# A minibinder against a response regulator domain

The starting design is a 67-residue minibinder with three helices, and the modelling gives it no settled position on its target. That target is a response regulatory domain-containing protein from the Telluria group, of which the sequence here may represent a single domain.

Target sequence: MNQINARVLLVDDNKDAVDMVSQFLFIQRIDRRVAYNGASAVALLAEWPADIVLLDIEMPGMDGYETAIAMHALPRCAELPIVAWTGWDDPGSREAMARAHMVSRLTKPVAMAELLAMVSRFSSGDPTR

Starting design: MSPADRARKERLARDGRINFRGMPGFTDEAILEYALAKVRGLSTARAFEIMMRRVRRERRRLARAAQ

In silico complex, binder last:
């Protein structure tokens, strides 16, 4: 049934927004899971290996940069594509993204076409997953 | 509601807007049906399905018009 072997982890404390994105991916037949904070995202990733993570930066408690660093420290996740999901477009964020090894950025409000392109870009081309 | 609570709610609403630009069938009417379903307390999955029924109908209309 699932023709694309891609698993997307969505992380954002804005429940209404992330749940809508989750439903959108669901109708695209893309396997996905949601976490509403950094700590639960890391725990979920440890048990459900994602092919790509879309990760909100401005989360209370464990922020997105801290979360990305923790995710990359998990077994087999050092090269996991993590895309920053941010309401801010400021110059300082590029350095922070580089230190957290984030591969790209999606600016809020989220353009769903751009989100699909990002998922396709980083999770396509490997049928053995 | 406190001013801090209002400011947080307004920020979350602003940052949580979803952009369907360039996606066929996502008319203002379809998006409104999603919003109304959420106001009535329906789950996100149910509200999304209601919106998608209108999106699919509009996509069929556009496909017929293009033939």

All structures and changes in binding described here are computed, and none has been checked by experiment. Each step mutates the parent, meaning the best design so far, and is compared with it. Mutations are always in the binder, and target residues are identified as such.

## The helices and their connecting loop

Step 1, G16D/F48G, is predicted to diminish binding. It adds a negative charge to helix 1 and strips an aromatic ring from helix 3. Neither design docks reliably, so contacts cannot explain the loss, and the two mutations cannot be judged separately. The starting design remains the parent.

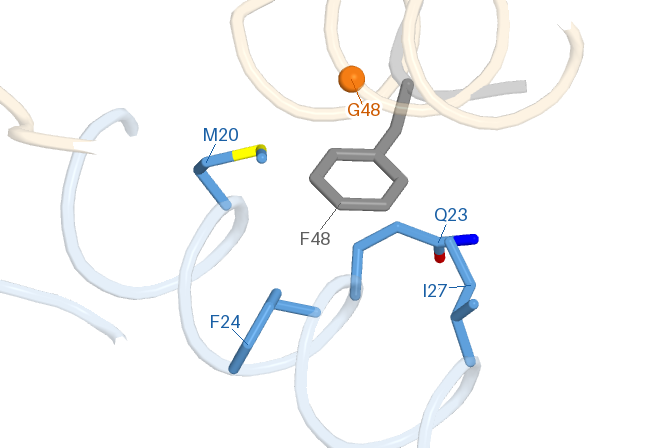
F48G is shown with target M20, Q23, F24 and I27; in the close-ups, the old side chain is gray, the new one orange and the target's residues blue. The close-ups each come from a single predicted structure, whose polar contacts are dashed; only those that persist from model to model count as bonds in the text.

In step 2, M52L leaves predicted binding about the same. A flexible hydrophobic side chain in helix 3 gives way to a branched one of similar bulk. The binder's placement is still uncertain, and the mutation is not kept.

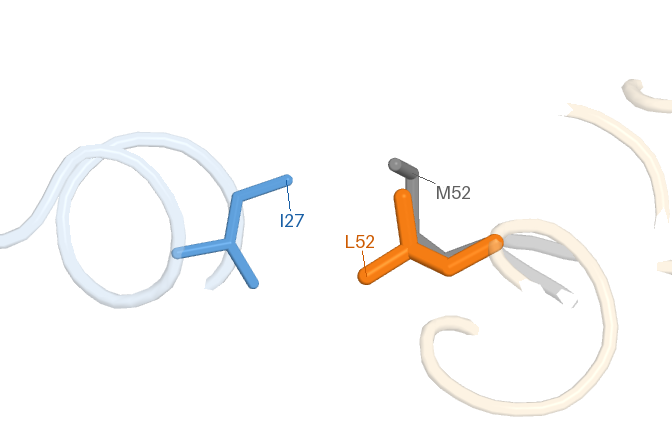
M52L is shown beside target I27.

Y34Q, in step 3, is predicted to diminish binding. Glutamine can form hydrogen bonds, as tyrosine can, but lacks its broad ring. That ring on helix 2 might serve either the fold or the interface; without a dependable pose, the cause stays open. Y34 is retained.

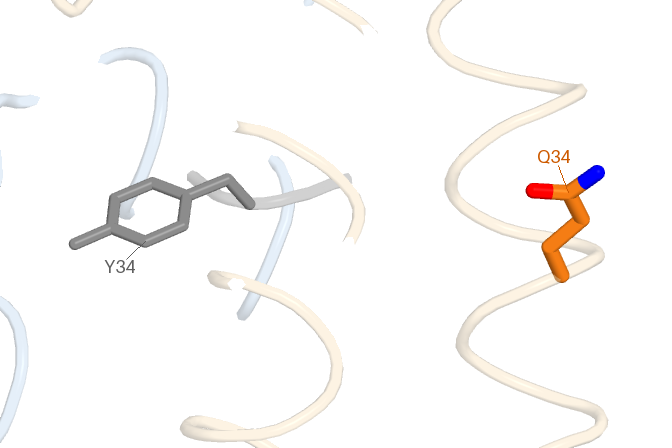
Y34Q is shown with the old binder laid onto the new pose and no target residue near enough to draw.

Step 4 makes T44S, with no appreciable change in predicted binding. This helix 3 position keeps its hydroxyl and loses a methyl group. No definite docking emerges, and the parent stands.

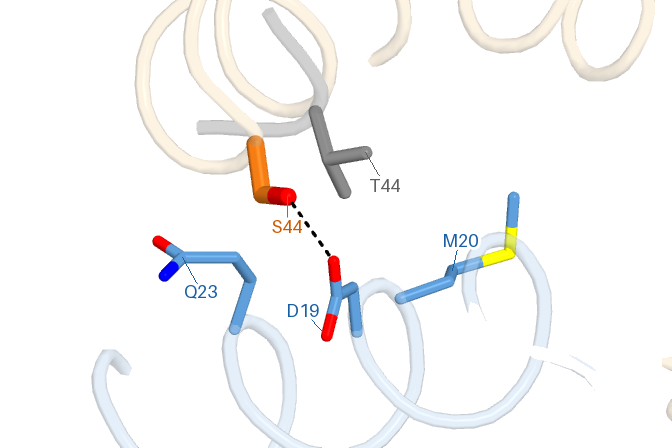
T44S is shown with target D19, M20 and Q23.

For step 5, R21E/R59Q, the binding prediction again holds level. The pair reverses a charge in the loop after helix 1 and removes one from helix 3. The binder becomes less positive but finds no clear site, and both mutations are dropped.

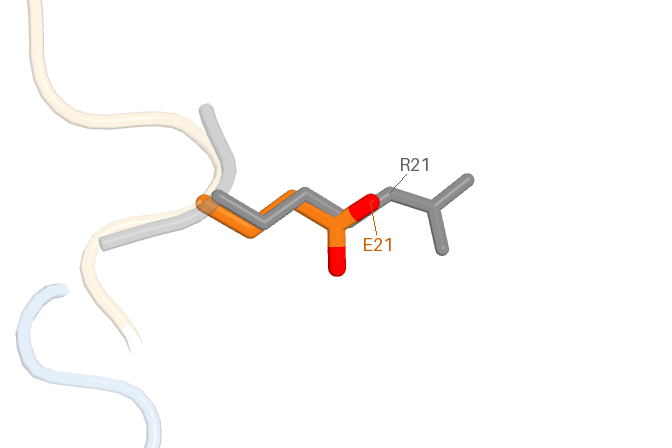
R21E is shown with no target residue within drawing range.

F26Y, in step 6, is predicted to boost binding. The binder now takes up a defined position, with Y26 in its loop just brushing target F24 and I27. Tyrosine preserves the ring and adds a hydroxyl, which may suit the partly exposed edge of a hydrophobic patch, though such light contact hardly explains the gain. The F26Y design becomes the parent.

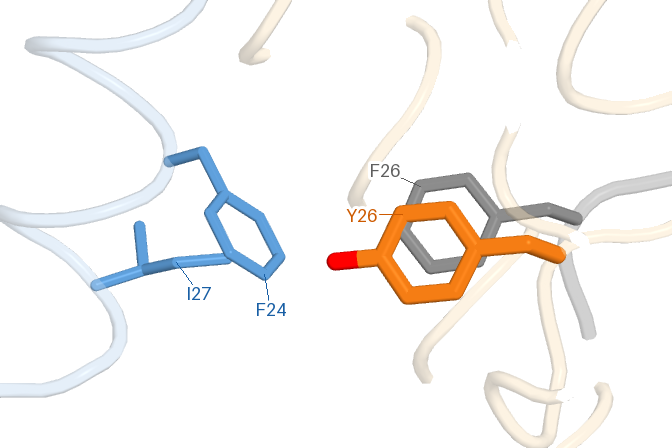
F26Y is shown beside target F24 and I27.

## The target's helical face and nearby loop

Step 7, F20R/F48H, is predicted to diminish binding sharply. In the parent, F20 on helix 1 rests against target M20, F24 and M112, while F48 on helix 3 covers target M20, Q23, F24 and I27. The two rings thus share one largely nonpolar surface. Charged arginine and the smaller, polar histidine probably match it poorly, and the variant loses its defined pose. The damage cannot be apportioned between them, and both phenylalanines stay.

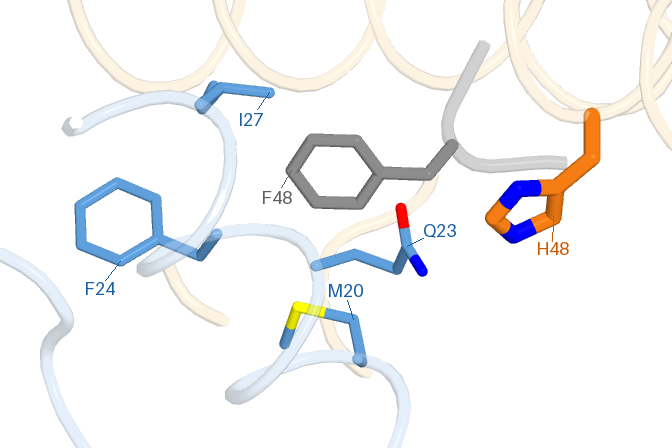
F48H is shown with target M20, Q23, F24 and I27, with the variant laid onto the parent's pose.

With R17L in step 8, the prediction is for diminished binding. R17 on helix 1 lies against P109 in a target loop, whereas the leucine variant cannot be placed with confidence. Leucine offers a hydrophobic surface too, so arginine's reach or positive charge may be what matters. The parent keeps R17.

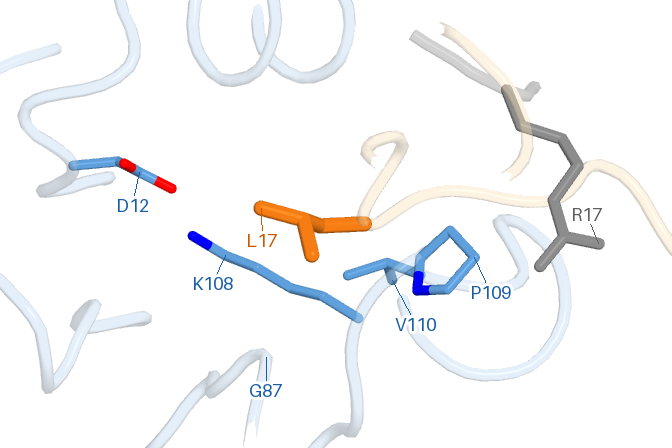
R17L is shown with target D12, G87, K108, P109 and V110, with the variant laid onto the parent's pose.

A45L, in step 9, is predicted to diminish binding. A45 on helix 3 only grazes target Q23, and with leucine there the docking becomes uncertain. A light contact need not mean spare room: the larger side chain may crowd the target or the binder's own helices. Alanine is retained.

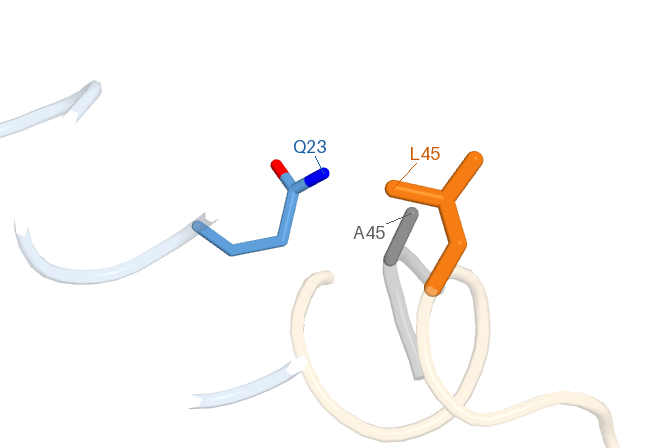
A45L is shown beside target Q23.

Step 10 makes F48L and is predicted to diminish binding greatly. The parent's packing across target M20, Q23, F24 and I27 gives way to an unresolved pose. This mutation isolates position 48 and indicates that hydrophobicity alone is insufficient. A broad, flat ring probably spans the patch in a way leucine cannot, consistent with the losses in the pairs containing glycine or histidine here. F48 stays.

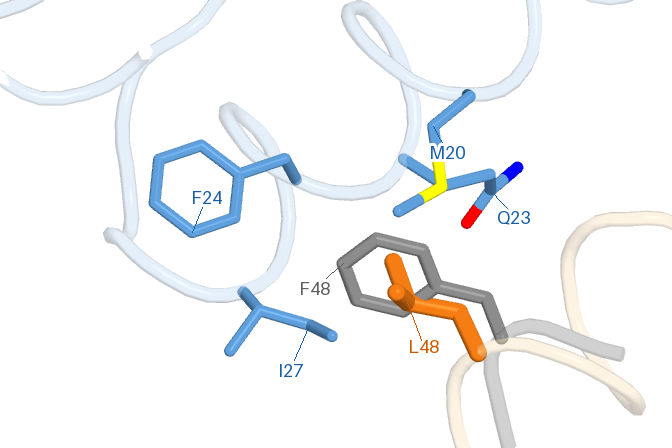
F48L is shown with target M20, Q23, F24 and I27.

## Helix 1 and the target's charged residues

R11H/D15M, in step 11, is predicted to boost binding substantially. Both positions lie in helix 1, and position 11 has no persistent contact with the target before or after. D15 lightly touches target N14, A17 and K108, while M15 instead skims target P109.

Elsewhere on the helix, R14 gains a salt bridge to target D16, and R17 both pairs with target D12 and packs against target N14. Removing an aspartate may let the helix settle closer to these acidic residues, although this step cannot separate the two mutations. Both pass into the new parent.

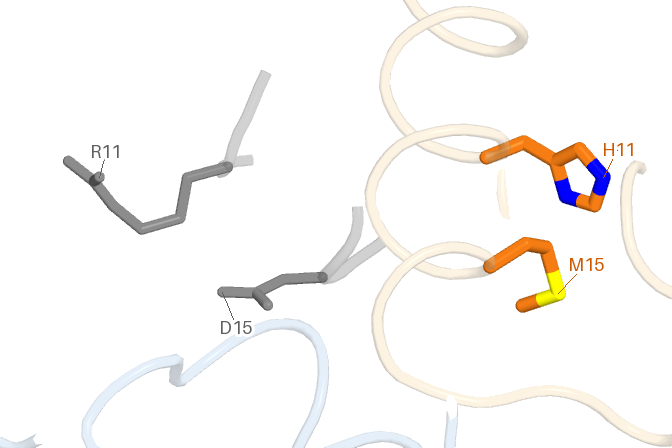
R11H/D15M is shown with the old binder laid onto the new pose and no target residue close enough to include.

In step 12, R17E/I18V is predicted to diminish binding by a wide margin. The parent's R17 forms salt bridges with target D12 and D56, at the cost of lying near the positive target K108. E17 inverts this arrangement, pairing with K108 but facing both aspartates. It keeps the packing on target N14 and A17 and the backbone hydrogen bond to target V110, and adds a hydrogen bond to N14 and packing on K108.

Meanwhile, the shorter V18 retains target V21 and M112 but exchanges target M20 for A17, and binder M15 picks up M20. Repulsion from the aspartates is a plausible cause of the loss, and both replacements of R17 do remove its positive charge. I18V may also contribute, however. Neither mutation is kept.

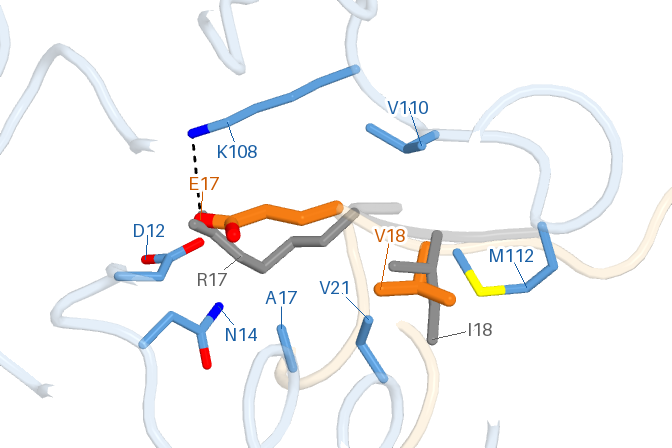
R17E/I18V is shown with target D12, N14, A17, V21, K108, V110 and M112.

Step 13, G16M, is predicted to boost binding. G16 makes only glancing contact with target P109, and M16 makes similarly slight contact with target M20. Larger changes occur around it: R8 forms a salt bridge with target D16, L12 packs against that same residue, and M15 settles onto target P109. R14 loses its bridge to target D16, and R17 loses its bridge to target D12 and its packing on target N14.

Methionine favors a helix much more than glycine does, so it may steady helix 1 and alter how it lies. The gain also suggests that the earlier salt bridges are not indispensable. This design becomes the parent.

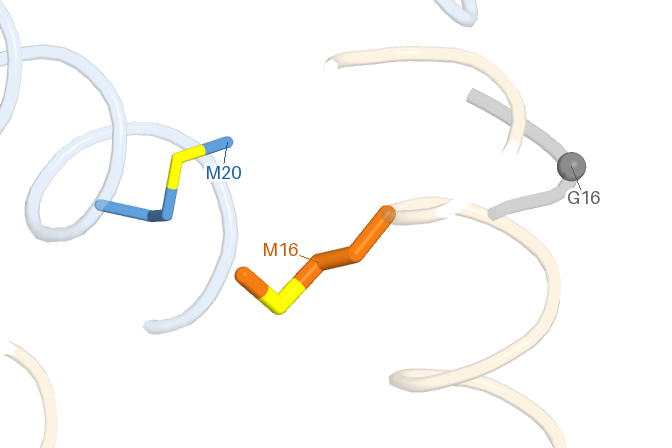
G16M is shown beside target M20, with the old binder laid onto the new pose.

## The hydrophobic patch and its rim

Y26R/F48K, in step 14, is predicted to diminish binding severely. In the parent, Y26 sits at the fringe of target F24 and I27, and F48 spans target M20, Q23, F24 and I27. With two positive side chains in their place, the binder no longer has a reliable pose. Loss of the F48 ring is a likely contributor, given F48L, but the share due to Y26R is unknown. The parent is unchanged.

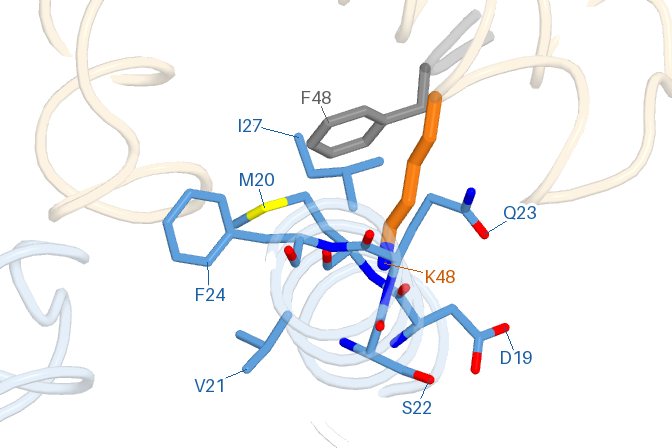
F48K is shown with target residues including M20, Q23, F24 and I27, with the variant laid onto the parent's pose.

For step 15, M16T/M52L, binding is predicted to diminish. T16 packs against target M20 more fully than M16 does, but binder N19 loses its own packing there. On helix 3, L52 rests on target I27 just as M52 does.

Threonine, which branches next to the backbone, is less suited to a helix and may disturb its neighbors. The earlier neutral result for M52L points toward M16T, though only tentatively, since that test used a parent with no settled pose. Both methionines are retained.

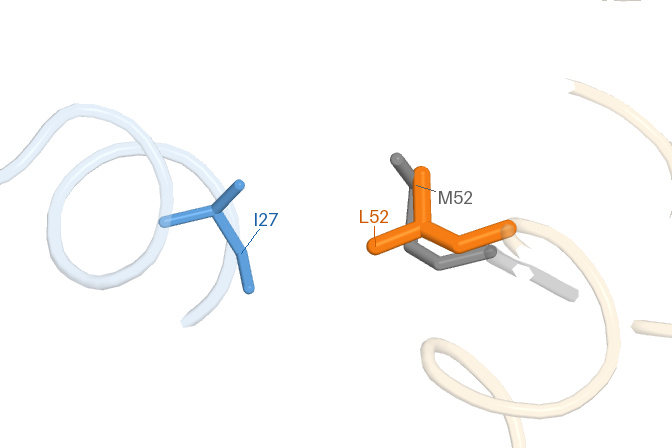
M52L is shown next to target I27.

K38V, in step 16, has essentially no effect on predicted binding. K38 on helix 2 forms a salt bridge with target D16, which valine can scarcely reach. L12 also loses its packing on that aspartate, while M16 gains packing on target M20 and R21 on target A111. The new contacts may compensate, or the bridge may be worth little, as is common where water competes for the charges. The parent keeps K38.

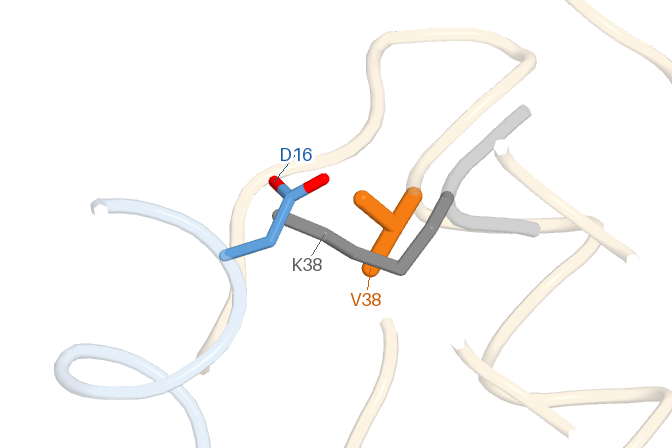
K38V is shown beside target D16.

Step 17, H11R, leaves predicted binding much as it is. Neither side chain at this helix 1 position engages the target consistently. T44 gains packing on target Q23, while the contact of M15 with target P109 and the bridge from K38 to target D16 disappear. Because restoring arginine costs nothing evident, D15M is the likelier source of the gain in step 11, with the caveat that G16M has been added since. H11 stays.

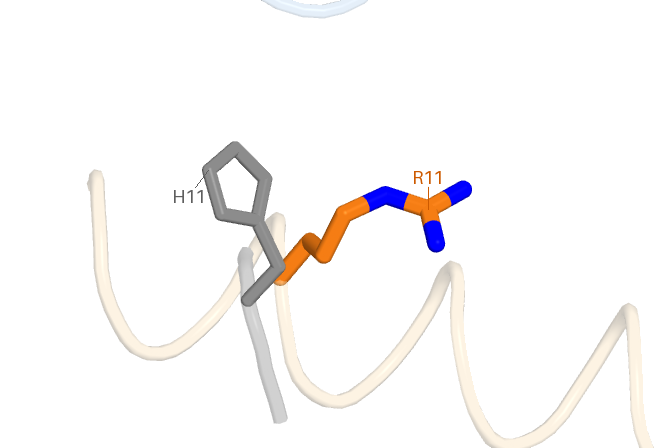
H11R is shown with no target residue near enough to draw.

## What this target wants from a binder

The best design is the one from step 13, carrying R11H/D15M/G16M/F26Y. It has a confidently modelled interface and is predicted to bind far better than the starting design.

Final design: MSPADRARKEHLARMMRINFRGMPGYTDEAILEYALAKVRGLSTARAFEIMMRRVRRERRRLARAAQ

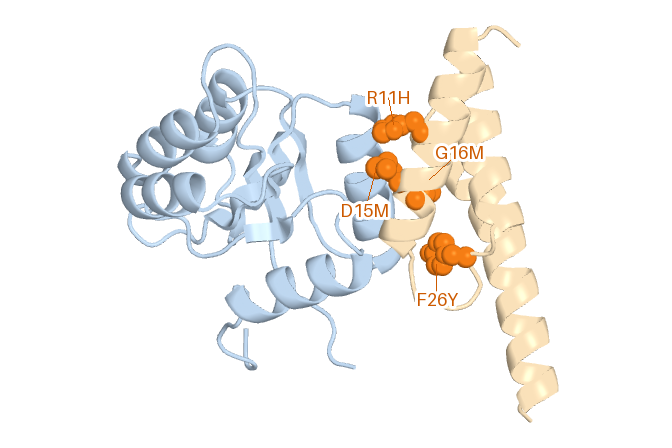
The whole final complex is shown with the target in pale blue, the binder in pale orange and the side chains that differ from the start as orange spheres.

Above all, the predictions favor broad hydrophobic cover of target M20, F24, I27 and M112. Binder F48 and F20 supply the central rings, with the evidence strongest for F48, where even leucine falls far short. Around them, binder Y34 meets target M20, M23 meets target F24, and M52 meets target I27. Tyrosine is preferred to phenylalanine at position 26, although it makes no firm contact in the final model.

Along helix 1, the predictions favor uncharged side chains suited to a helix, with methionine at 16 and probably at 15. M15 and I18 pack against target P109. N19 packs on target M20 and M112 and hydrogen bonds to the backbone of target V110 and M112, so its small amide appears well placed, though it is never varied.

The polar rim seems more adaptable. Binder R8 and K38 pair with target D16, L12 packs against it, and T44 rests on target D19, but the K38 bridge can be lost with little predicted cost. Arginine is favored at 17 even though its contacts shift between models. The changes to avoid, on these predictions, are smaller or charged replacements for the central rings, loss of the ring at 34, added bulk at 45, and acidic side chains on helix 1 facing the target's aspartates.